The target is an Sm domain-containing protein from fungi.

Target sequence: MSEFIGSRISLISKSDIRYVGTLVEINSEASTVSLDNVRSFGTEGRKGGKDEYPPSDVVYEQIVFRGSDVKDLRIEEPVKEKAQPAMPQDPAIIGVSL

Starting antibody Fv, with the heavy chain (HC) and light chain (LC) each numbered sequentially: VH: EVQLEQSGAELMKPGASVKISCKATGYSIYYVRMEWIKQRPGHSLEWIGEILGVLPETYYNEKVKGKVTFTADASSNTAYMQLSSLTSEDSAVYYCARLLPDEDYWGQGTTLTVSS VL: DIELTQSPATLSVTPGDSVSLSCRASQSVSDRLHWYQQKSHESPRLLIKYADVRMSGIPSRFSGSGSGTDFTLSINSVETEDFGVYFCQQDYGLPITFGGGTKLDIK

This is the structural model for those sequences.
């Protein structure tokens, strides 16, 4: 259960739209699933080429999904720590902002 | 390969309870909506309801309210349907199914016979 | 509940005949009407999704049409493997419902 929190997951809604985001909460009392940094990939041909919803490049900070409208969840990527950029050893560098 | 494997046929007496299992391979049933469907001999398919195990979220057809309980167990990757207070009207083949329109998967069916 | 009424209940045909199976919904289900085939002693199998989209591996002699309340499954030149029962199903609303089925029999 908790091992999925923080993972990148794929959520398919009852409208056949696939969303990808970071799973941050499954709330049983409210019947909700919350994803962070969410992107919609649309229906991806699941509707046979008719009334398809296109993918979007927009990234939403958070989307809360009603549980009754979720068809499935799948792990896309396990939890990963953000890689830190390599820093050259250069004596001219006196400060770095990440 | 996705497969749904159901428990074997059951012969039961009126008033008893039975628990039908549906084990998935090839995906995690806890995170995917599972449908349960009844088919009496020579009759159409009747939707009993559905479960999304992770919430959990269940929906039961009003016609079976109080008779049926769905559960799902993540560790065994198995969904269950329990029927209580069995009558001859419960004699049927019962299916578990994953009904995604781009792909559908059905269990092989579990035959339940209730006779006195 | 959204009722699906299929007609006729039984079609008796000779291989090579072309047939049409009707499914009527009690209220609009938009395009969320799907067709299944069930052969004797088998689980159902999805043929057509969203009224008119043939599933992969389904022969081109099967086609679907309609929207809203009136839907048709057509089989051009029935083959012996096509005999069985055909169900329509809607997932526009809960509860999910199936039609009563049309049995396609050999004449």
């Amino acid at each position: 259960m908790s091992e999925f929190i923080g993972s990148r997951i794929s959520l398919i809604s009852k409208s056949d739209i696939r969303y990808v985001g970071t799973l941050v909460e499954i709330n049983s009392e409210a019947s909700t699933v919350s994803l962070d940094n969410v992107r919609s990939f649309g229906t991806e041909g699941r509707k046979g080429g008719k009334d398809e919803y296109p993918p979007s490049d927009v990234v939403y900070e958070q989307i809360v999904f009603r549980g009754s409208d979720v068809k499935d969840l799948r792990i896309e990527e396990p939890v990963k720590e953000k890689a830190q950029p390599a820093m050259p050893q250069d004596p001219a560098i006196i400060g770095v902002s990440l | 390969e996705v497969q749904l494997e159901q428990s074997g046929a059951e012969l039961m007496k009126p008033g008893a309870s039975v628990k039908i299992s549906c084990k998935a391979t090839g995906y995690s049933i806890y995170y995917v909506r599972m449908e349960w469907i009844k088919q009496r001999p020579g009759h159409s398919l009747e939707w009993i309801g559905e479960i999304l195990g992770v919430l959990p979220e269940t929906y039961y057809n009003e016609k079976v309210k109080g008779k049926v309980t769905f559960t799902a167990d993540a560790s065994s990757n198995t969904a269950y349907m329990q029927l209580s207070s069995l009558t001859s009207e419960d004699s049927a083949v019962y299916y578990c199914a994953r009904l995604l329109p781009d792909e559908d998967y059905w269990g092989q069916g579990t035959t339940l016979t209730v006779s006195s | 509940d959204i009722e699906l009424t299929q007609s006729p209940a039984t079609l008796s045909v000779t291989p090579g005949d072309s047939v049409s199976l009707s499914c009527r919904a009690s209220q609009s289900v938009s395009d969320r009407l799907h067709w299944y085939q069930q052969k004797s002693h088998e689980s159902p199998r999805l043929l057509i999704k969203y009224a008119d989209v043939r599933m992969s591996g389904i022969p081109s002699r099967f086609s679907g049409s309609g929207s809203g309340t009136d839907f048709t499954l057509s089989i051009n030149s029935v083959e012996t493997e096509d005999f069985g029962v055909y169900f329509c199903q809607q997932d526009y609303g809960l509860p999910i419902t199936f039609g009563g089925g049309t049995k396609l029999d050999i004449k």

All structures and binding effects here are model predictions, and experiments might show something different.

In silico, HC L100M + LC Y50H lowered affinity for the target, and the starting design remained the parent sequence. HC L100 in CDR-H3 had rested against target K71, while LC Y50 in CDR-L2 had hydrogen bonded to target D16 and lain against target K47. The mutant could not be placed reliably. Histidine may be too short to reach D16, but the effects of the two mutations could not be separated.

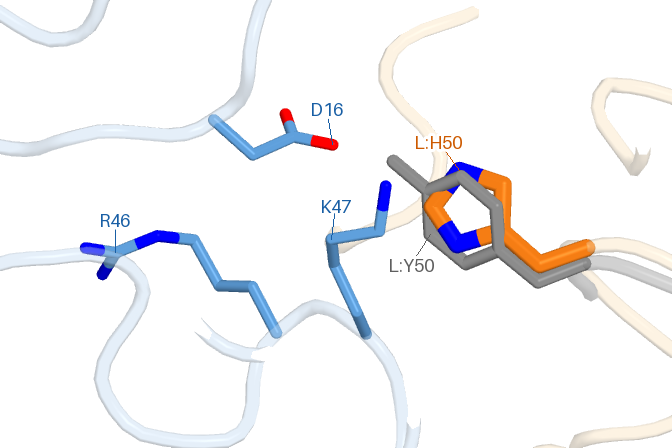
LC Y50H overlaid on the parent pose near target D16, R46 and K47, with the old side chain gray, the new one orange and target residues blue. Throughout, dashed lines are the polar contacts of just the one model drawn; the description keeps to bonds found in a majority of the models.

When HC L55I was introduced, predicted binding improved, and the mutant became the parent sequence. This CDR-H2 leucine had touched target I26 and G67. Isoleucine kept the backbone hydrogen bond to target S28 and the contact with G67, but settled against target S31 and V33. Branching closer to the backbone probably suited this patch of strand residues while preserving hydrophobic character.

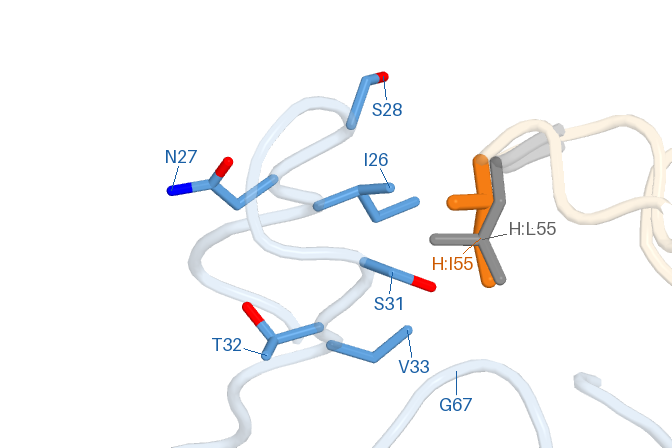
HC L55I beside target I26, S28, S31, V33 and G67.

Grafting HC E50K onto the parent sequence greatly loosened its modelled grip, and the mutation was discarded. The CDR-H2 glutamate had formed a salt bridge with target K14. No dependable pose emerged for the mutant, but lysine would be expected to replace that attraction with repulsion, in a region where HC R33 already brought positive charge close to K14.

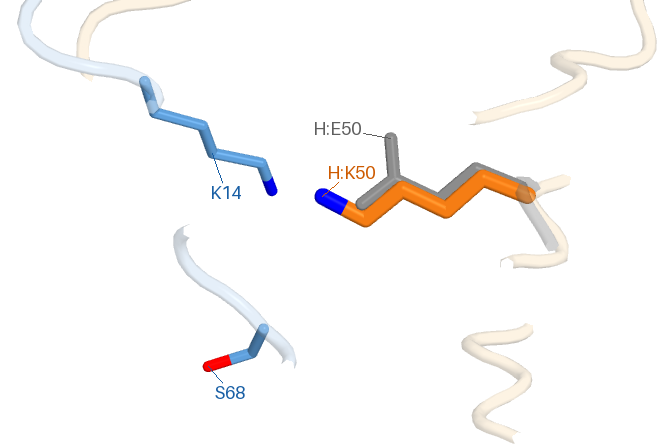
HC E50K overlaid on the parent pose near target K14 and S68.

Incorporating LC R32W sharply reduced predicted affinity, so the parent sequence was kept. This CDR-L1 arginine had hydrogen bonded to the backbone of target K14, despite lying near the like charge of target K71. The mutant's binding mode was uncertain. A rigid indole probably could not reproduce the reach and bonding geometry of arginine, and any relief of repulsion did not compensate.

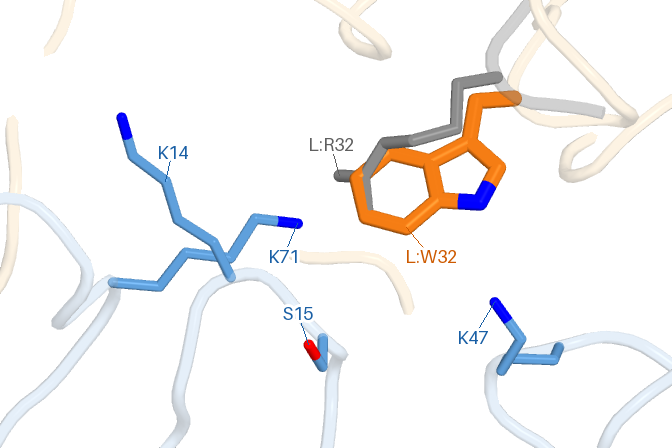
LC R32W near target K14, S15, K47 and K71.

For HC Y31N, the computed verdict was a large loss, and the mutation was dropped. The CDR-H1 tyrosine had lain against target F4 and L73, with its backbone hydrogen bonded to that of L73. The mutant gave no trustworthy pose. Asparagine could in principle make the same backbone bond, so the likelier problem was a small polar side chain facing a hydrophobic surface.

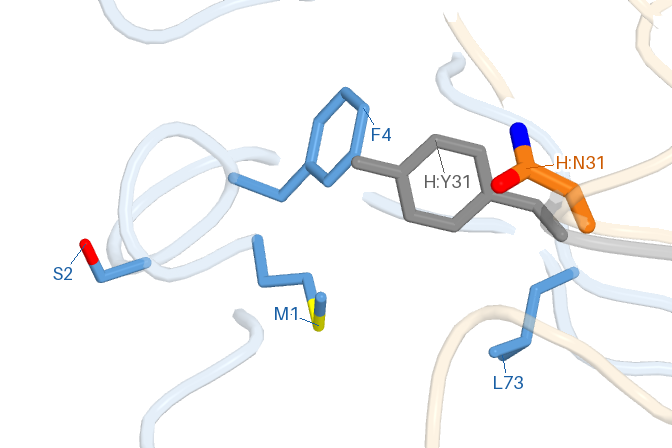
HC Y31N near target M1, F4 and L73.

Following HC R33E, the target was predicted to be bound far worse than by the parent sequence, which was retained. R33 in CDR-H1 had lain along target K14 and K71, donated hydrogen bonds to the backbone of target G67 and V70, and paired its own backbone with that of K71. The mutant's placement was unresolved. Glutamate might seem a better neighbor for lysines, but its carboxylate cannot donate hydrogen bonds to backbone carbonyls.

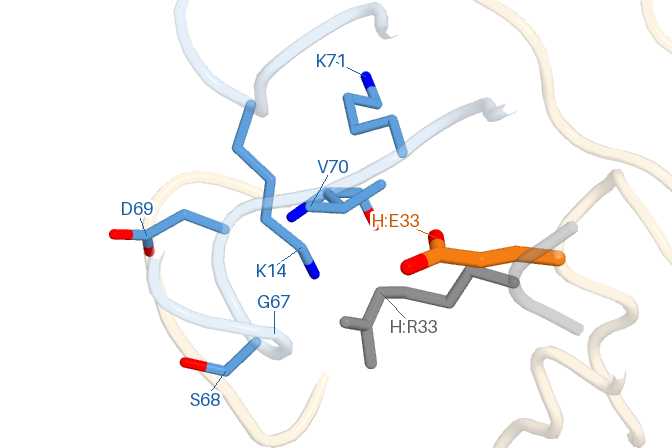
HC R33E near target K14, G67, V70 and K71.

In silico, LC Y50G lowered affinity steeply and was not carried forward. Glycine removed both the hydroxyl that bonded to target D16 and the ring that covered target D16 and K47, and it may also have made CDR-L2 more flexible. Although no reliable complex was obtained, this single mutation suggested that the tyrosine mattered in its own right.

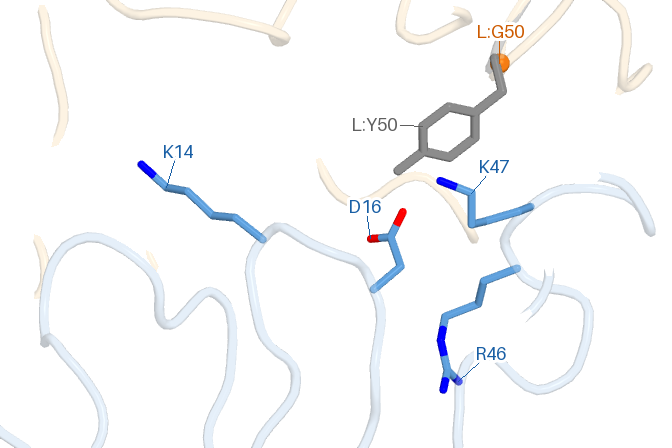
LC Y50G overlaid on the parent pose near target K14, D16, R46 and K47.

With HC E57D introduced, predicted binding improved greatly, and this mutant became the parent sequence. The CDR-H2 glutamate had hydrogen bonded to target S31 and touched target S68. Aspartate lacked that bond in this model but nestled against both G67 and S68, while a salt bridge appeared elsewhere between LC D31 and target K47. The shorter acid may have fitted the helical turn more closely, although these contacts did not fully explain so large a gain.

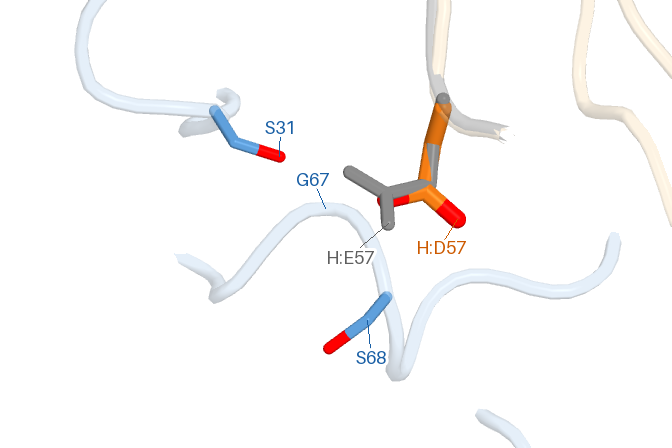
HC E57D beside target S31, G67 and S68.

Grafting HC V32F + LC Y50L onto the parent sequence severely weakened its predicted hold, and neither mutation was kept. HC V32 in CDR-H1 had only grazed target K71 and D72, and phenylalanine may have been too bulky there. Leucine at LC 50 could not hydrogen bond to target D16. With no credible pose, the cause stayed open, though the earlier glycine mutant suggested that losing the tyrosine could have been enough.

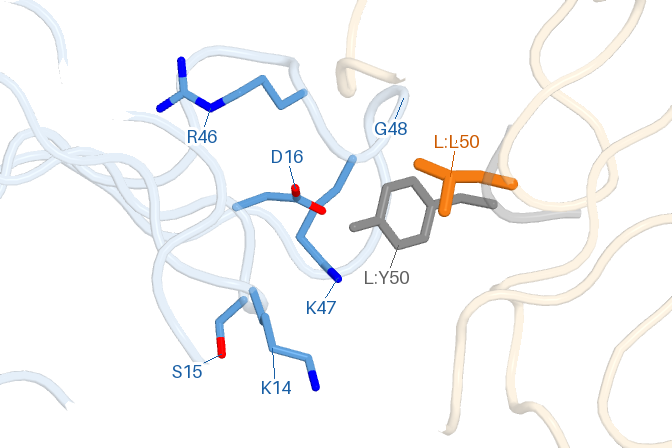
LC Y50L near target D16, R46, K47 and G48.

Incorporating HC Y31F + HC L99Q left expected affinity about the same, and the parent sequence stood. Phenylalanine preserved the contacts with target F4 and L73 and the backbone bond to L73, suggesting that the tyrosine hydroxyl was dispensable. At position 99 in CDR-H3, glutamine, like leucine, hardly reached target K71. Elsewhere, HC D57 gained a hydrogen bond to target S31, while HC P101 and LC Y50 stopped packing against target D16 and the LC D31 salt bridge disappeared.

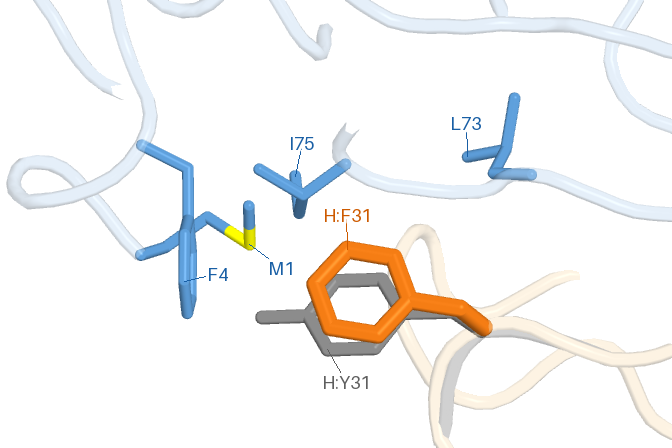
HC Y31F beside target M1, F4, L73 and I75.

For HC Y31L + HC L100Y, the computed verdict was a gain, and both mutations entered the parent sequence. HC L31 kept the backbone bond to target L73 and lay against target L73 and I75, while HC Y30 took up contact with target F4. HC L100 had merely brushed target D72 in the parent, whereas tyrosine rested on target K71, where a ring can cover the lysine's aliphatic stem.

HC V32 also closed against target D72, and HC R33 gained a backbone hydrogen bond to it. Fuller contact along this strand may explain the gain, which came despite loss of the salt bridge between LC D31 and target K47, but neither mutation could be credited alone.

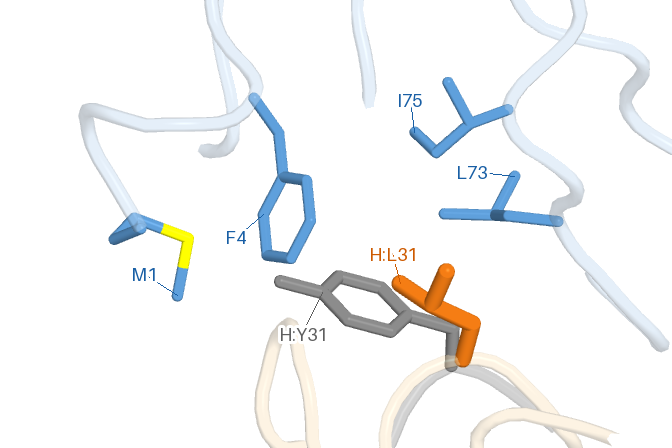
HC Y31L beside target M1, F4, L73 and I75.

Following HC V54N + LC D31A, modelled binding was far worse than for the parent sequence, and both were set aside. HC V54 in CDR-H2 had sat against the hydrophobic target residues F4 and I26, while LC D31 in CDR-L1 had been near the like charge of target D51. The mutant had no well-defined pose. Burying a polar amide plausibly cost more than removing that repulsion returned, although neither mutation was tested separately.

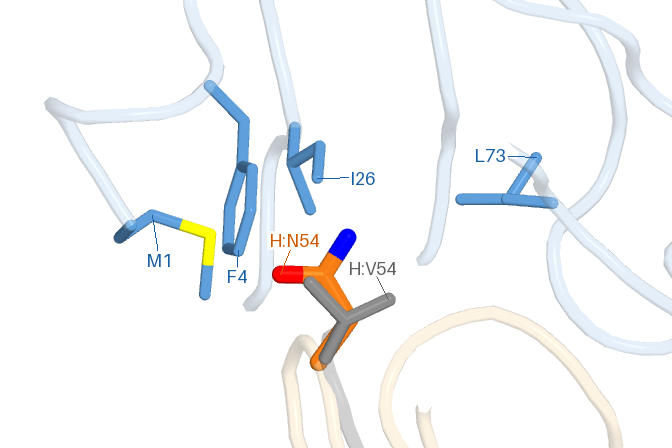
HC V54N overlaid on the parent pose near target M1, F4, I26 and L73.

In silico, HC L52M strongly lowered affinity and was rejected. The CDR-H2 leucine had touched target V70, and methionine extended this contact to target K71, D72 and L73. However, HC Y30 lost target F4, HC V54 lost target I26, and the backbone bond from HC R33 to target D72 disappeared. The longer side chain seemed to gain its own contacts by displacing its neighbors.

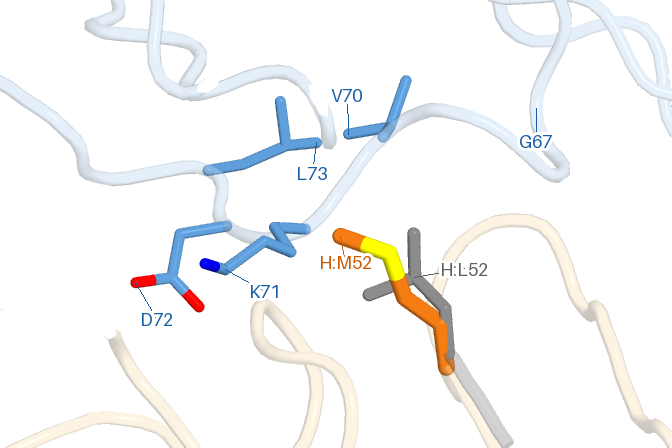
HC L52M beside target V70, K71, D72 and L73.

When HC R33E was introduced into the current parent sequence, predicted binding was again badly impaired, and arginine was retained. This time a pose was available. Glutamate formed a salt bridge with target K14 and kept its packing and backbone pairing with target K71, but the hydrogen bonds to target G67, V70 and D72 were gone. That network was apparently worth more than a complementary charge.

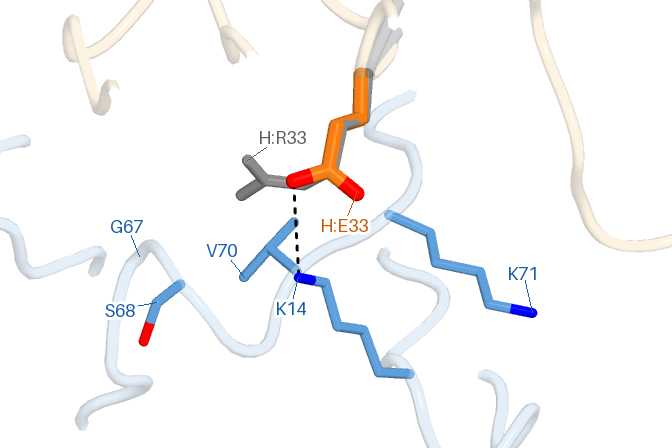
HC R33E beside target K14, G67, V70 and K71.

Grafting HC Y30L onto the parent sequence left its modelled grip essentially unchanged, and the mutation was not adopted. Leucine at this CDR-H1 position leaned on target F4 as tyrosine had, suggesting that the contact did not require an aromatic ring. HC D57 lost its contact with target G67 without evident cost.

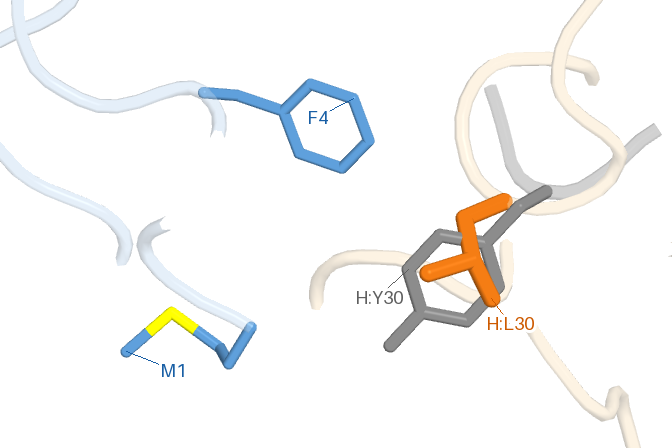
HC Y30L beside target M1 and F4.

The best design overall carried HC Y31L + L55I + E57D + L100Y with an unchanged LC. It was predicted to bind far better than the starting design, with a confidently modelled interface.

Final sequence: VH: EVQLEQSGAELMKPGASVKISCKATGYSIYLVRMEWIKQRPGHSLEWIGEILGVIPDTYYNEKVKGKVTFTADASSNTAYMQLSSLTSEDSAVYYCARLYPDEDYWGQGTTLTVSS VL: DIELTQSPATLSVTPGDSVSLSCRASQSVSDRLHWYQQKSHESPRLLIKYADVRMSGIPSRFSGSGSGTDFTLSINSVETEDFGVYFCQQDYGLPITFGGGTKLDIK

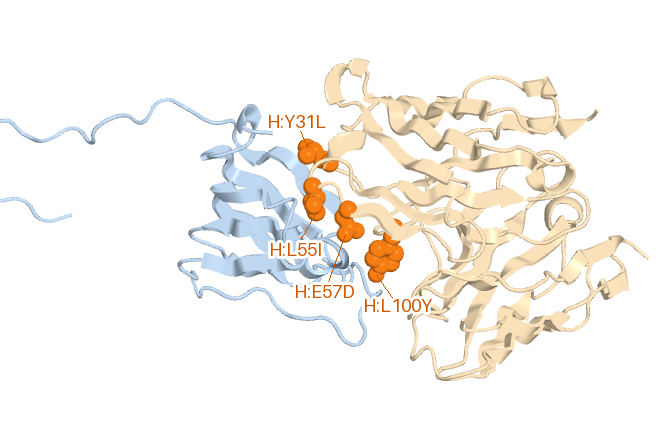
The final complex, with the target pale blue, the binder pale orange and side chains that differ from the start as orange spheres.

The predictions favor a binder that pairs its CDR-H1 backbone with the target strand from K71 to L73 and covers the neighboring hydrophobic surface of target F4, I26, V33, V70 and I75. That calls for leucine or an aromatic residue at HC 30 and 31, leucine at HC 52, isoleucine at HC 55 and probably valine at HC 54. Leucine at HC 31 was favored in combination with tyrosine at HC 100, which rests on target K71.

Among polar contacts, the predictions favor arginines at HC 33 and LC 32 to bond with the target backbone, glutamate at HC 50 opposite target K14, the short aspartate at HC 57 beside target G67 and S68, and tyrosine at LC 50 against target D16 and K47. They disfavor small polar residues on the hydrophobic patch, methionine at HC 52, positive charge at HC 50, and giving up a backbone-binding arginine merely because a target lysine lies nearby.